User: My target is a PIN domain-containing protein from Thermococcus: MDSSVLLNVIFETELTERAVKLISLAEYPVISETVIDECVYVTLRRKASRKGVRSIYDLKRFLKREEGKALIRESNEDVLSVVASYGMEVVKDPDVFLALSLAERYGLLLHDAKILGSMVENGIRKLVTLDRDFEGIPLIEVIKENKNGE
My starting minibinder is: SARRRAEALAAKSDALLPIFRESVRRGQPLSPENRYEFMMAMLRFYRILKRNPSVGDYYPVLYRFQSAYQEVIDARKAQ

In silico complex, binder last:
């Protein structure tokens, strides 16, 4: 799965139920190190923004303080509690040269190419995502909830 | 109230536990519908407990609920 799904579980949004439904379609949900990294980062940025810490420079200074370290812990706990609670298996990031090749071939940002590379290296063909960035890639099947209308 | 919501989620967990035990006993995967019900209940339970320290006495129920689900996962991996 990619971060778009997990972030909507972590943060209560209009897409949370859809995100959980997509995860529930897999008997074995799998998540890569890159997806955890992105989820923790976004979670931390949102929590810090709620405290008035918005620029990356201010964030880096804030994180050196004890309050900032506690926020890191809270962000980690939010992501990892879902990963553990749902029995997700964590897979390694791919060989970097595979990811770079996939990025070039399919027009992906490197972090998306790393997700694809992890799937290739682990023989995983089904991707759950709420984004369109992976559509049309022949190596994978993008899993979608059946729904009609807009 | 937070306590009433925690009680409802504990009751939900009690209703799902026999289904998890049957899945392990029969060697059959949970239906997507039962996985969804677990995942939503777990998410709601975690949020209530995190937001409401006064019902922190329900954390053992949460842990037992997740542990039962993990047994289903572990049994499926052994196959």
């Amino acid at each position: 799965m990619d971060s778009s799904v997990l972030l909507n579980v972590i943060f209560e949004t209009e897409l949370t139920e859809r995100a959980v439904k997509l995860i529930s379609l897999a008997e074995y949900p799998v998540i890569s190190e890159t997806v955890i990294d992105e989820c923790v980062y976004v979670t931390l940025r949102r929590k810090a923004s709620r405290k008035g810490v918005r620029s990356i420079y201010d964030l880096k200074r804030f994180l050196k303080r004890e309050e900032g370290k506690a926020l890191i812990r809270e962000s980690n706990e939010d992501v990892l509690s879902v990963v553990a609670s749902y029995g997700m298996e964590v897979v390694k990031d791919p060989d970097v040269f595979l990811a770079l090749s996939l990025a070039e071939r399919y027009g992906l940002l490197l972090h998306d190419a790393k997700i694809l590379g992890s799937m290739v290296e682990n023989g995983i063909r089904k991707l759950v995502t709420l984004d369109r960035d992976f559509e049309g890639i022949p190596l994978i099947e993008v899993i979608k909830e059946n729904k009609n209308g807009e | 109230s937070a306590r009433r919501r925690a009680e409802a989620l504990a009751a939900k967990s009690d209703a799902l536990l026999p289904i998890f035990r049957e899945s392990v006993r029969r060697g059959q995967p949970l239906s997507p519908e039962n996985r969804y019900e677990f995942m939503m209940a777990m998410l709601r339970f975690y949020r209530i407990l995190k937001r409401n320290p006064s019902v922190g006495d329900y954390y053992p129920v949460l842990y037992r609920f997740q542990s039962a689900y993990q047994e289903v996962i572990d049994a499926r991996k052994a196959q």
Where does it sit?

Advisor: Its second helix lies across the target's Val9, Val20, Ile23 and Tyr86, a patch bordered by Glu12, Glu17, Ser24 and Asp78. Its third helix reaches Tyr28 and Ser85. All structures and substitution effects here are inferred from computation, not measured.

User: The binder's Tyr36 rests on the target's Val20 and Lys21. I only have budget for variants that improve binding. Does Y36F qualify?

Advisor: It doesn't; predicted binding is flat. Phe36 keeps those contacts and adds Glu17, suggesting the hydroxyl is dispensable. The starting design remains the parent.

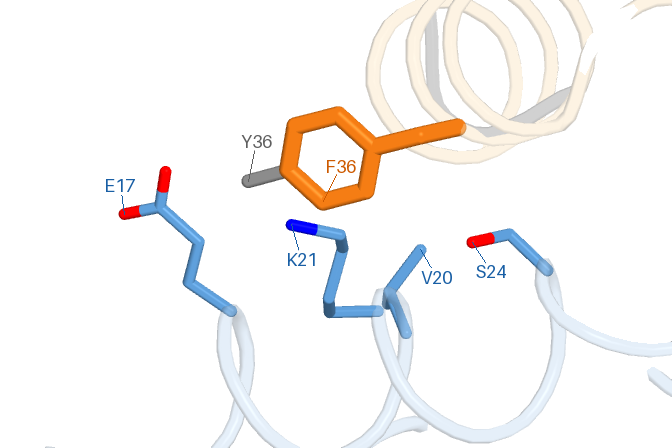
Y36F near Glu17, Val20 and Lys21, with the old side chain gray, the new one orange and target residues blue. Only one of the repeated predictions is pictured each time, with dashes for its possible hydrogen bonds; some don't hold up in repeat predictions, and the text doesn't count them.

User: The binder's Arg47 hydrogen-bonds to the target's Val9 backbone and touches Glu12, while Lys50 pairs with Glu74 and Asp78, close to the target's Lys47. Characterise R47Q/K50F.

Advisor: Greatly impaired binding is predicted, with no reliable placement on the target. Removing positive charges beside acidic residues could explain it, but neither substitution can be blamed alone.

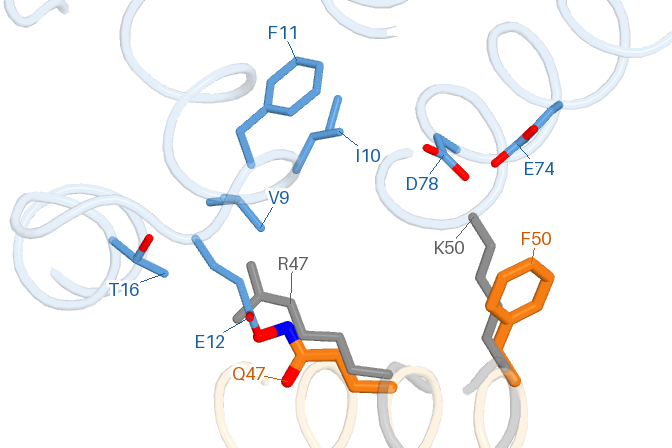
R47Q/K50F with the target's Val9, Glu12, Glu74 and Asp78.

User: The binder's Phe38 grazes Ser85. Its Arg76 forms a salt bridge with Glu27 and a backbone hydrogen bond with Tyr28. What's F38Y/R76K likely to do to binding?

Advisor: Likely enhance it, and this variant becomes the parent. Tyr38 hydrogen-bonds to the Ser85 backbone, while Lys76 touches Glu27 and Tyr28 without arginine's polar bonds. The new hydroxyl may help, though the substitutions' effects can't be separated.

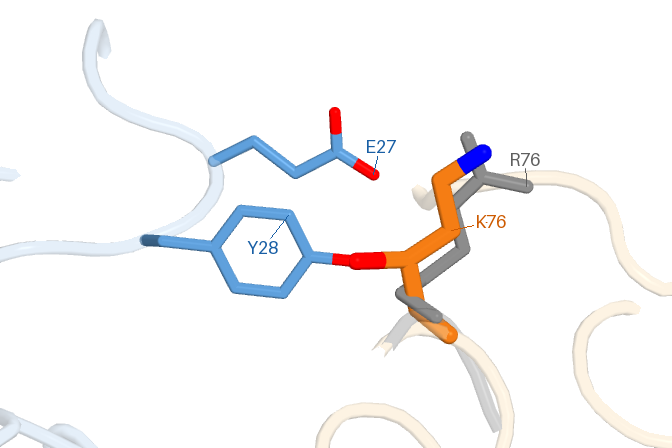
R76K beside the target's Glu27 and Tyr28.

User: The binder's Arg35 hydrogen-bonds to the Ser24 and Ala26 backbones and touches Glu27. Rate R35K.

Advisor: Neutral, most likely, so the parent stands. Lys35 keeps those bonds, although it and the binder's Pro29 lose Glu27. Either long, positive side chain seems to serve.

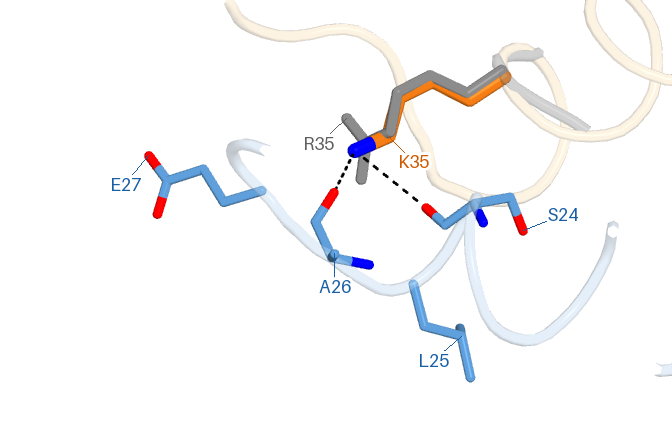
R35K with the target's Ser24, Ala26 and Glu27.

User: Tyr36 still lies against the target's Val20 and Lys21. Does Y36F earn a place in my budget on this parent?

Advisor: No; modelled binding stays level. Phe36 picks up Glu17 while the binder's Met40 loses it, perhaps an even trade.

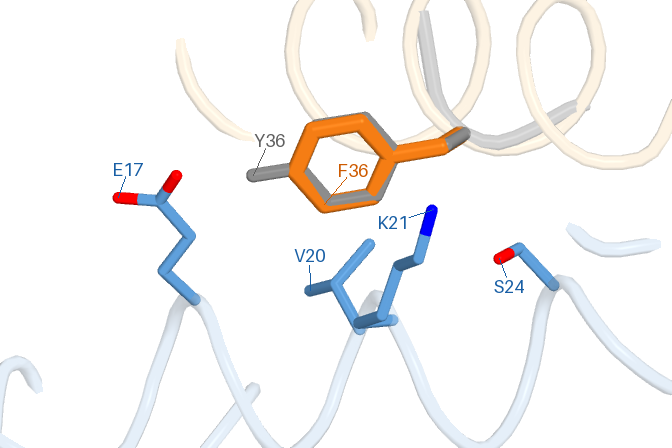
Y36F with the target's Glu17, Val20 and Lys21.

User: Near Tyr36 and its Val20 and Lys21 contacts, the binder's Met39 nestles among Val20, Ile23, Ser24 and Tyr86. How would you characterise Y36W/M39I?

Advisor: Severely impaired binding is expected, and no dependable pose emerges. Branched isoleucine may fit poorly where flexible methionine sits, or tryptophan may crowd the target's helix. The parent stays.

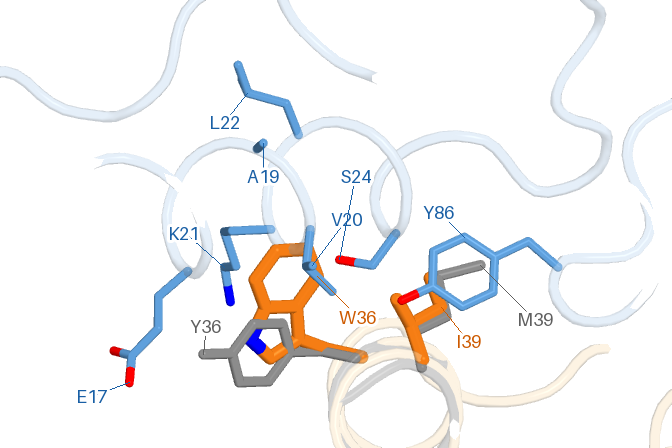
Y36W/M39I laid onto the parent's pose, near the target's Val20, Lys21, Ser24 and Tyr86.

User: The binder's Leu43 touches Val9. What's L43W likely to do?

Advisor: Likely nothing to binding, so it isn't kept. Trp43 reaches Glu12 and Thr16 and hydrogen-bonds to the Val9 backbone, but the binder's Arg47 loses its own bond there. The ring apparently fits, with gain and loss cancelling.

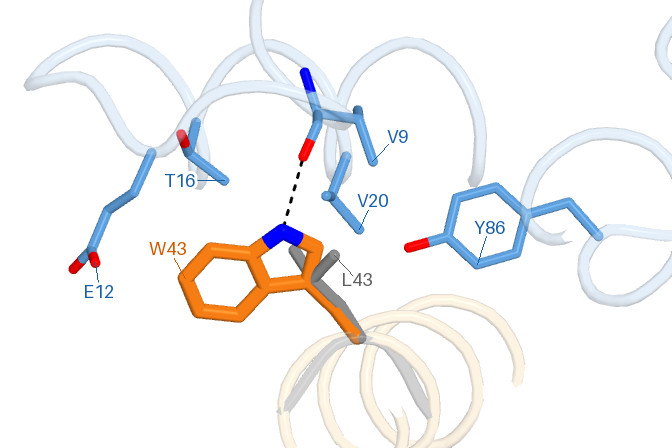
L43W among the target's Val9, Glu12 and Thr16.

User: The binder's loop residue Pro29 touches Glu27, and Pro32, starting the second helix, brushes Ser24 and Leu25. Rate P29H/P32N.

Advisor: Most likely neutral, leaving the parent in place. His29 hydrogen-bonds to Glu27 and Asn32 contacts Leu25, while the binder's Arg35 loses its Ala26 bond. Polar bonds at this edge may add little because water competes for them.

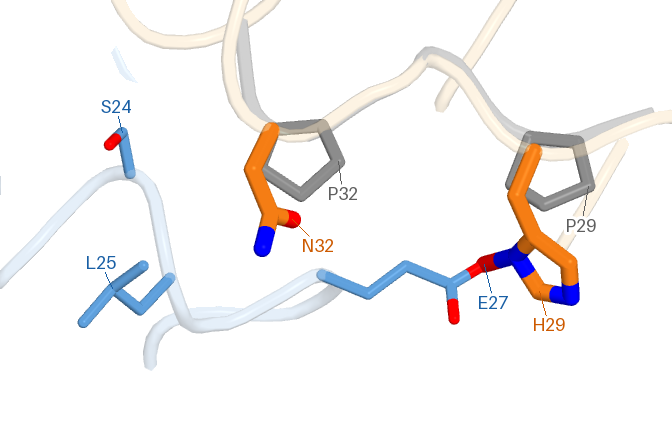
P29H/P32N near the target's Ser24, Leu25 and Glu27.

User: The binder's Tyr46 leans on Ser81. Is Y46H worth my budget?

Advisor: It isn't; computed binding is about the same. The smaller His46 only skims Ser81 and Ser85, so close packing here seems to contribute little in this parent.

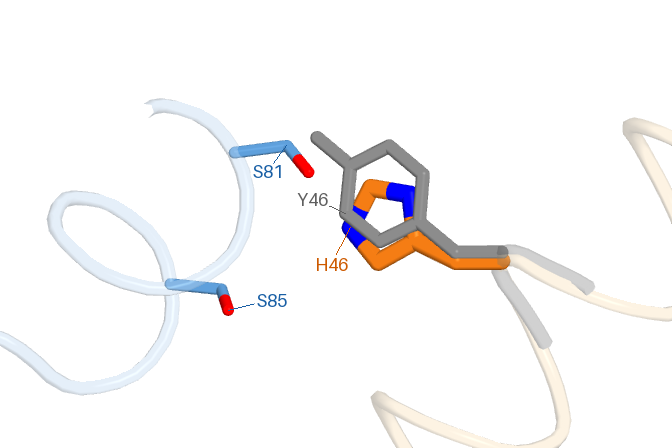
Y46H beside the target's Ser81 and Ser85.

User: Gln66, on the binder's third helix, contacts Ser85. Characterise Q66I.

Advisor: Unchanged binding is predicted, so Gln66 stays. Ile66 still meets Ser85, suggesting the amide isn't essential. The binder's Met42 gains Ser85 and Tyr86, while Arg47 loses a salt bridge to Glu12 and Lys76 leaves Glu27.

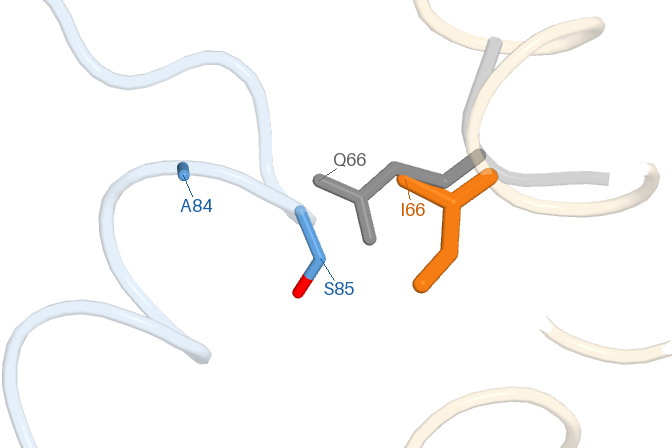
Q66I beside the target's Ala84 and Ser85.

User: The binder's Tyr38 hydrogen-bonds to the Ser85 backbone. Its Arg47 bonds to the Val9 backbone and pairs with Glu12. What should Y38V/R47K do to binding?

Advisor: Likely diminish it sharply, so the parent holds. Val38 has no lasting target contact. Lys47 bonds to the Val9 and Ile10 backbones but loses the salt bridge. Since Q66I loses that bridge without evident cost, the missing ring is a plausible cause, though neither substitution is isolated.

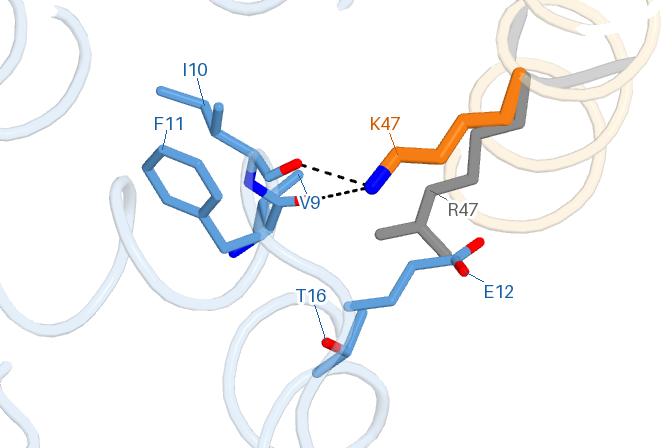
R47K with the target's Val9, Ile10 and Glu12.

User: The binder's Arg35 bonds to the Ser24 and Ala26 backbones, and Tyr36 covers Val20 and Lys21. Rate R35F/Y36T.

Advisor: Very harmful, most likely; the variant has no trustworthy docked position and is dropped. Phenylalanine's side chain cannot make those hydrogen bonds, and threonine offers less surface than a ring. Either loss could be responsible.

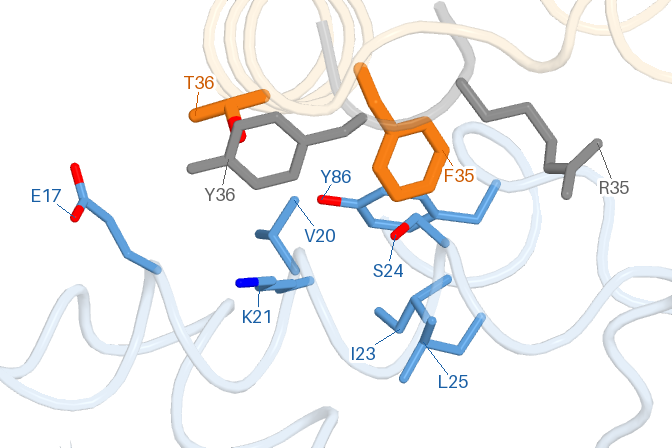
R35F/Y36T near the target's Val20, Lys21 and Ser24.

User: Ser31, in the loop before the binder's second helix, makes no persistent target contact. Does S31D qualify for my budget?

Advisor: It qualifies; predicted binding goes up, making this the parent. Asp31 doesn't contact the target either, so any effect is presumably indirect. The binder's Glu33 now pairs with Lys21, Met42 touches Ser85 and Tyr46 bonds to the Asp78 backbone. Meanwhile Pro29 leaves Glu27, Arg35 loses its Ala26 bond and Tyr38 its Ser85 bond. Aspartate might subtly reposition the helix's start, but the contacts don't settle the cause.

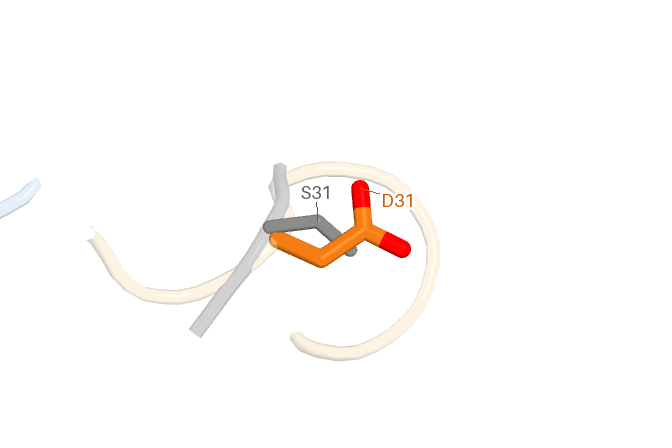
S31D, with no target residue close enough to draw.

User: Tyr36 meets the target's Val20 and Lys21 in this parent too. Characterise Y36F here.

Advisor: Expected binding is unchanged, and Tyr36 stays. Phe36 keeps the same partners, again suggesting that the ring does the work.

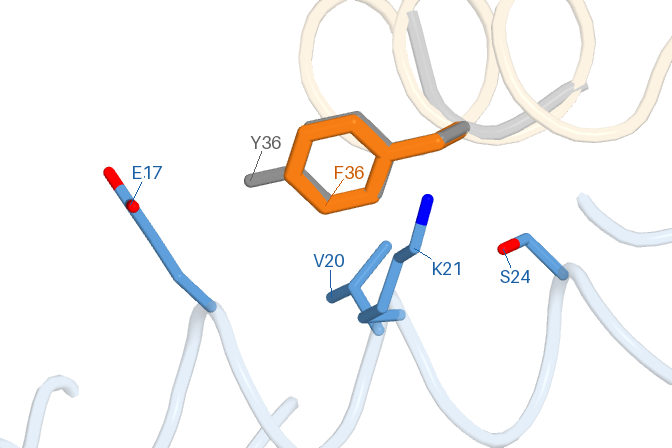
Y36F near the target's Val20 and Lys21.

User: What's Y36F/V72I likely to do? Tyr36 has those same contacts, and the binder's third-helix Val72 has no regular target partner.

Advisor: Probably nothing, so neither is kept. Phe36 holds Val20 and Lys21, and Ile72 also stays clear of the target, which may be why its extra carbon goes unnoticed.

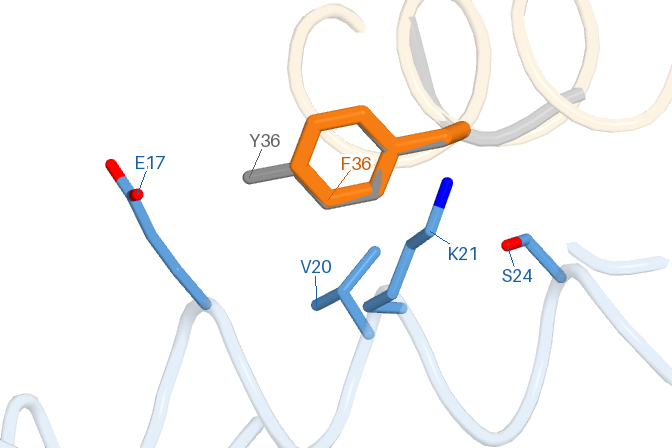
The Y36F substitution of this variant, near the target's Val20 and Lys21.

User: Arg5, on the binder's first helix, has no sustained target contact. Its Arg35 bonds to the Ser24 backbone and touches Glu27. Rate R5E/R35K.

Advisor: Neutral, most likely; the parent remains. Glu5 stays out of the interface, while Lys35 bonds to the Ser24 and Ala26 backbones and leaves Glu27. Lysine again seems an adequate substitute.

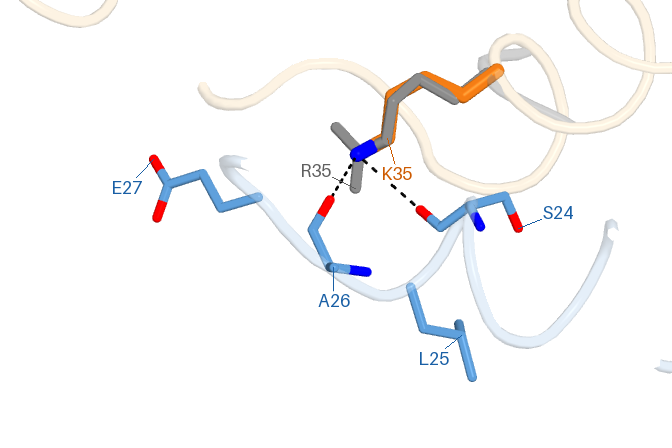
R35K beside the target's Ser24, Ala26 and Glu27.

User: Which design comes out best?

Advisor: S31D/F38Y/R76K, which has a confidently modelled interface and is predicted to bind far better than the start: SARRRAEALAAKSDALLPIFRESVRRGQPLDPENRYEYMMAMLRFYRILKRNPSVGDYYPVLYRFQSAYQEVIDAKKAQ

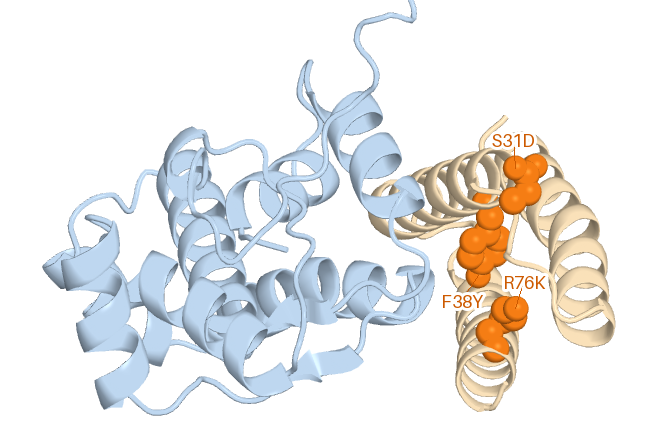
The final complex, with the target pale blue, the binder pale orange and side chains differing from the start as orange spheres.

User: What does this target want from a binder?

Advisor: The predictions favor a helix with a hydrophobic centre: Met39 against the target's Ile23 and Tyr86, Met40 on Val20, and leucine or tryptophan at 43 on Val9. Binder position 36 suits tyrosine or phenylalanine over Val20 and Lys21, and 35 suits arginine or lysine, bonding to the Ser24 backbone.

Around that centre, the best model places the binder's Arg44 at Glu17, Arg47 and Arg51 at Glu12, Lys50 at Asp78 and Glu33 at Lys21. Its Ile73, Lys76 and Lys77 gather at Tyr28. The predictions also favor Asp31, and Tyr38 together with Lys76.

They disfavor R47Q/K50F, Y36W/M39I, Y38V/R47K and R35F/Y36T. Although the individual culprits are unresolved, these pairs argue against stripping positive charge near the target's acidic residues, reshaping the hydrophobic centre, or trading the rings at 36 and 38 for small side chains.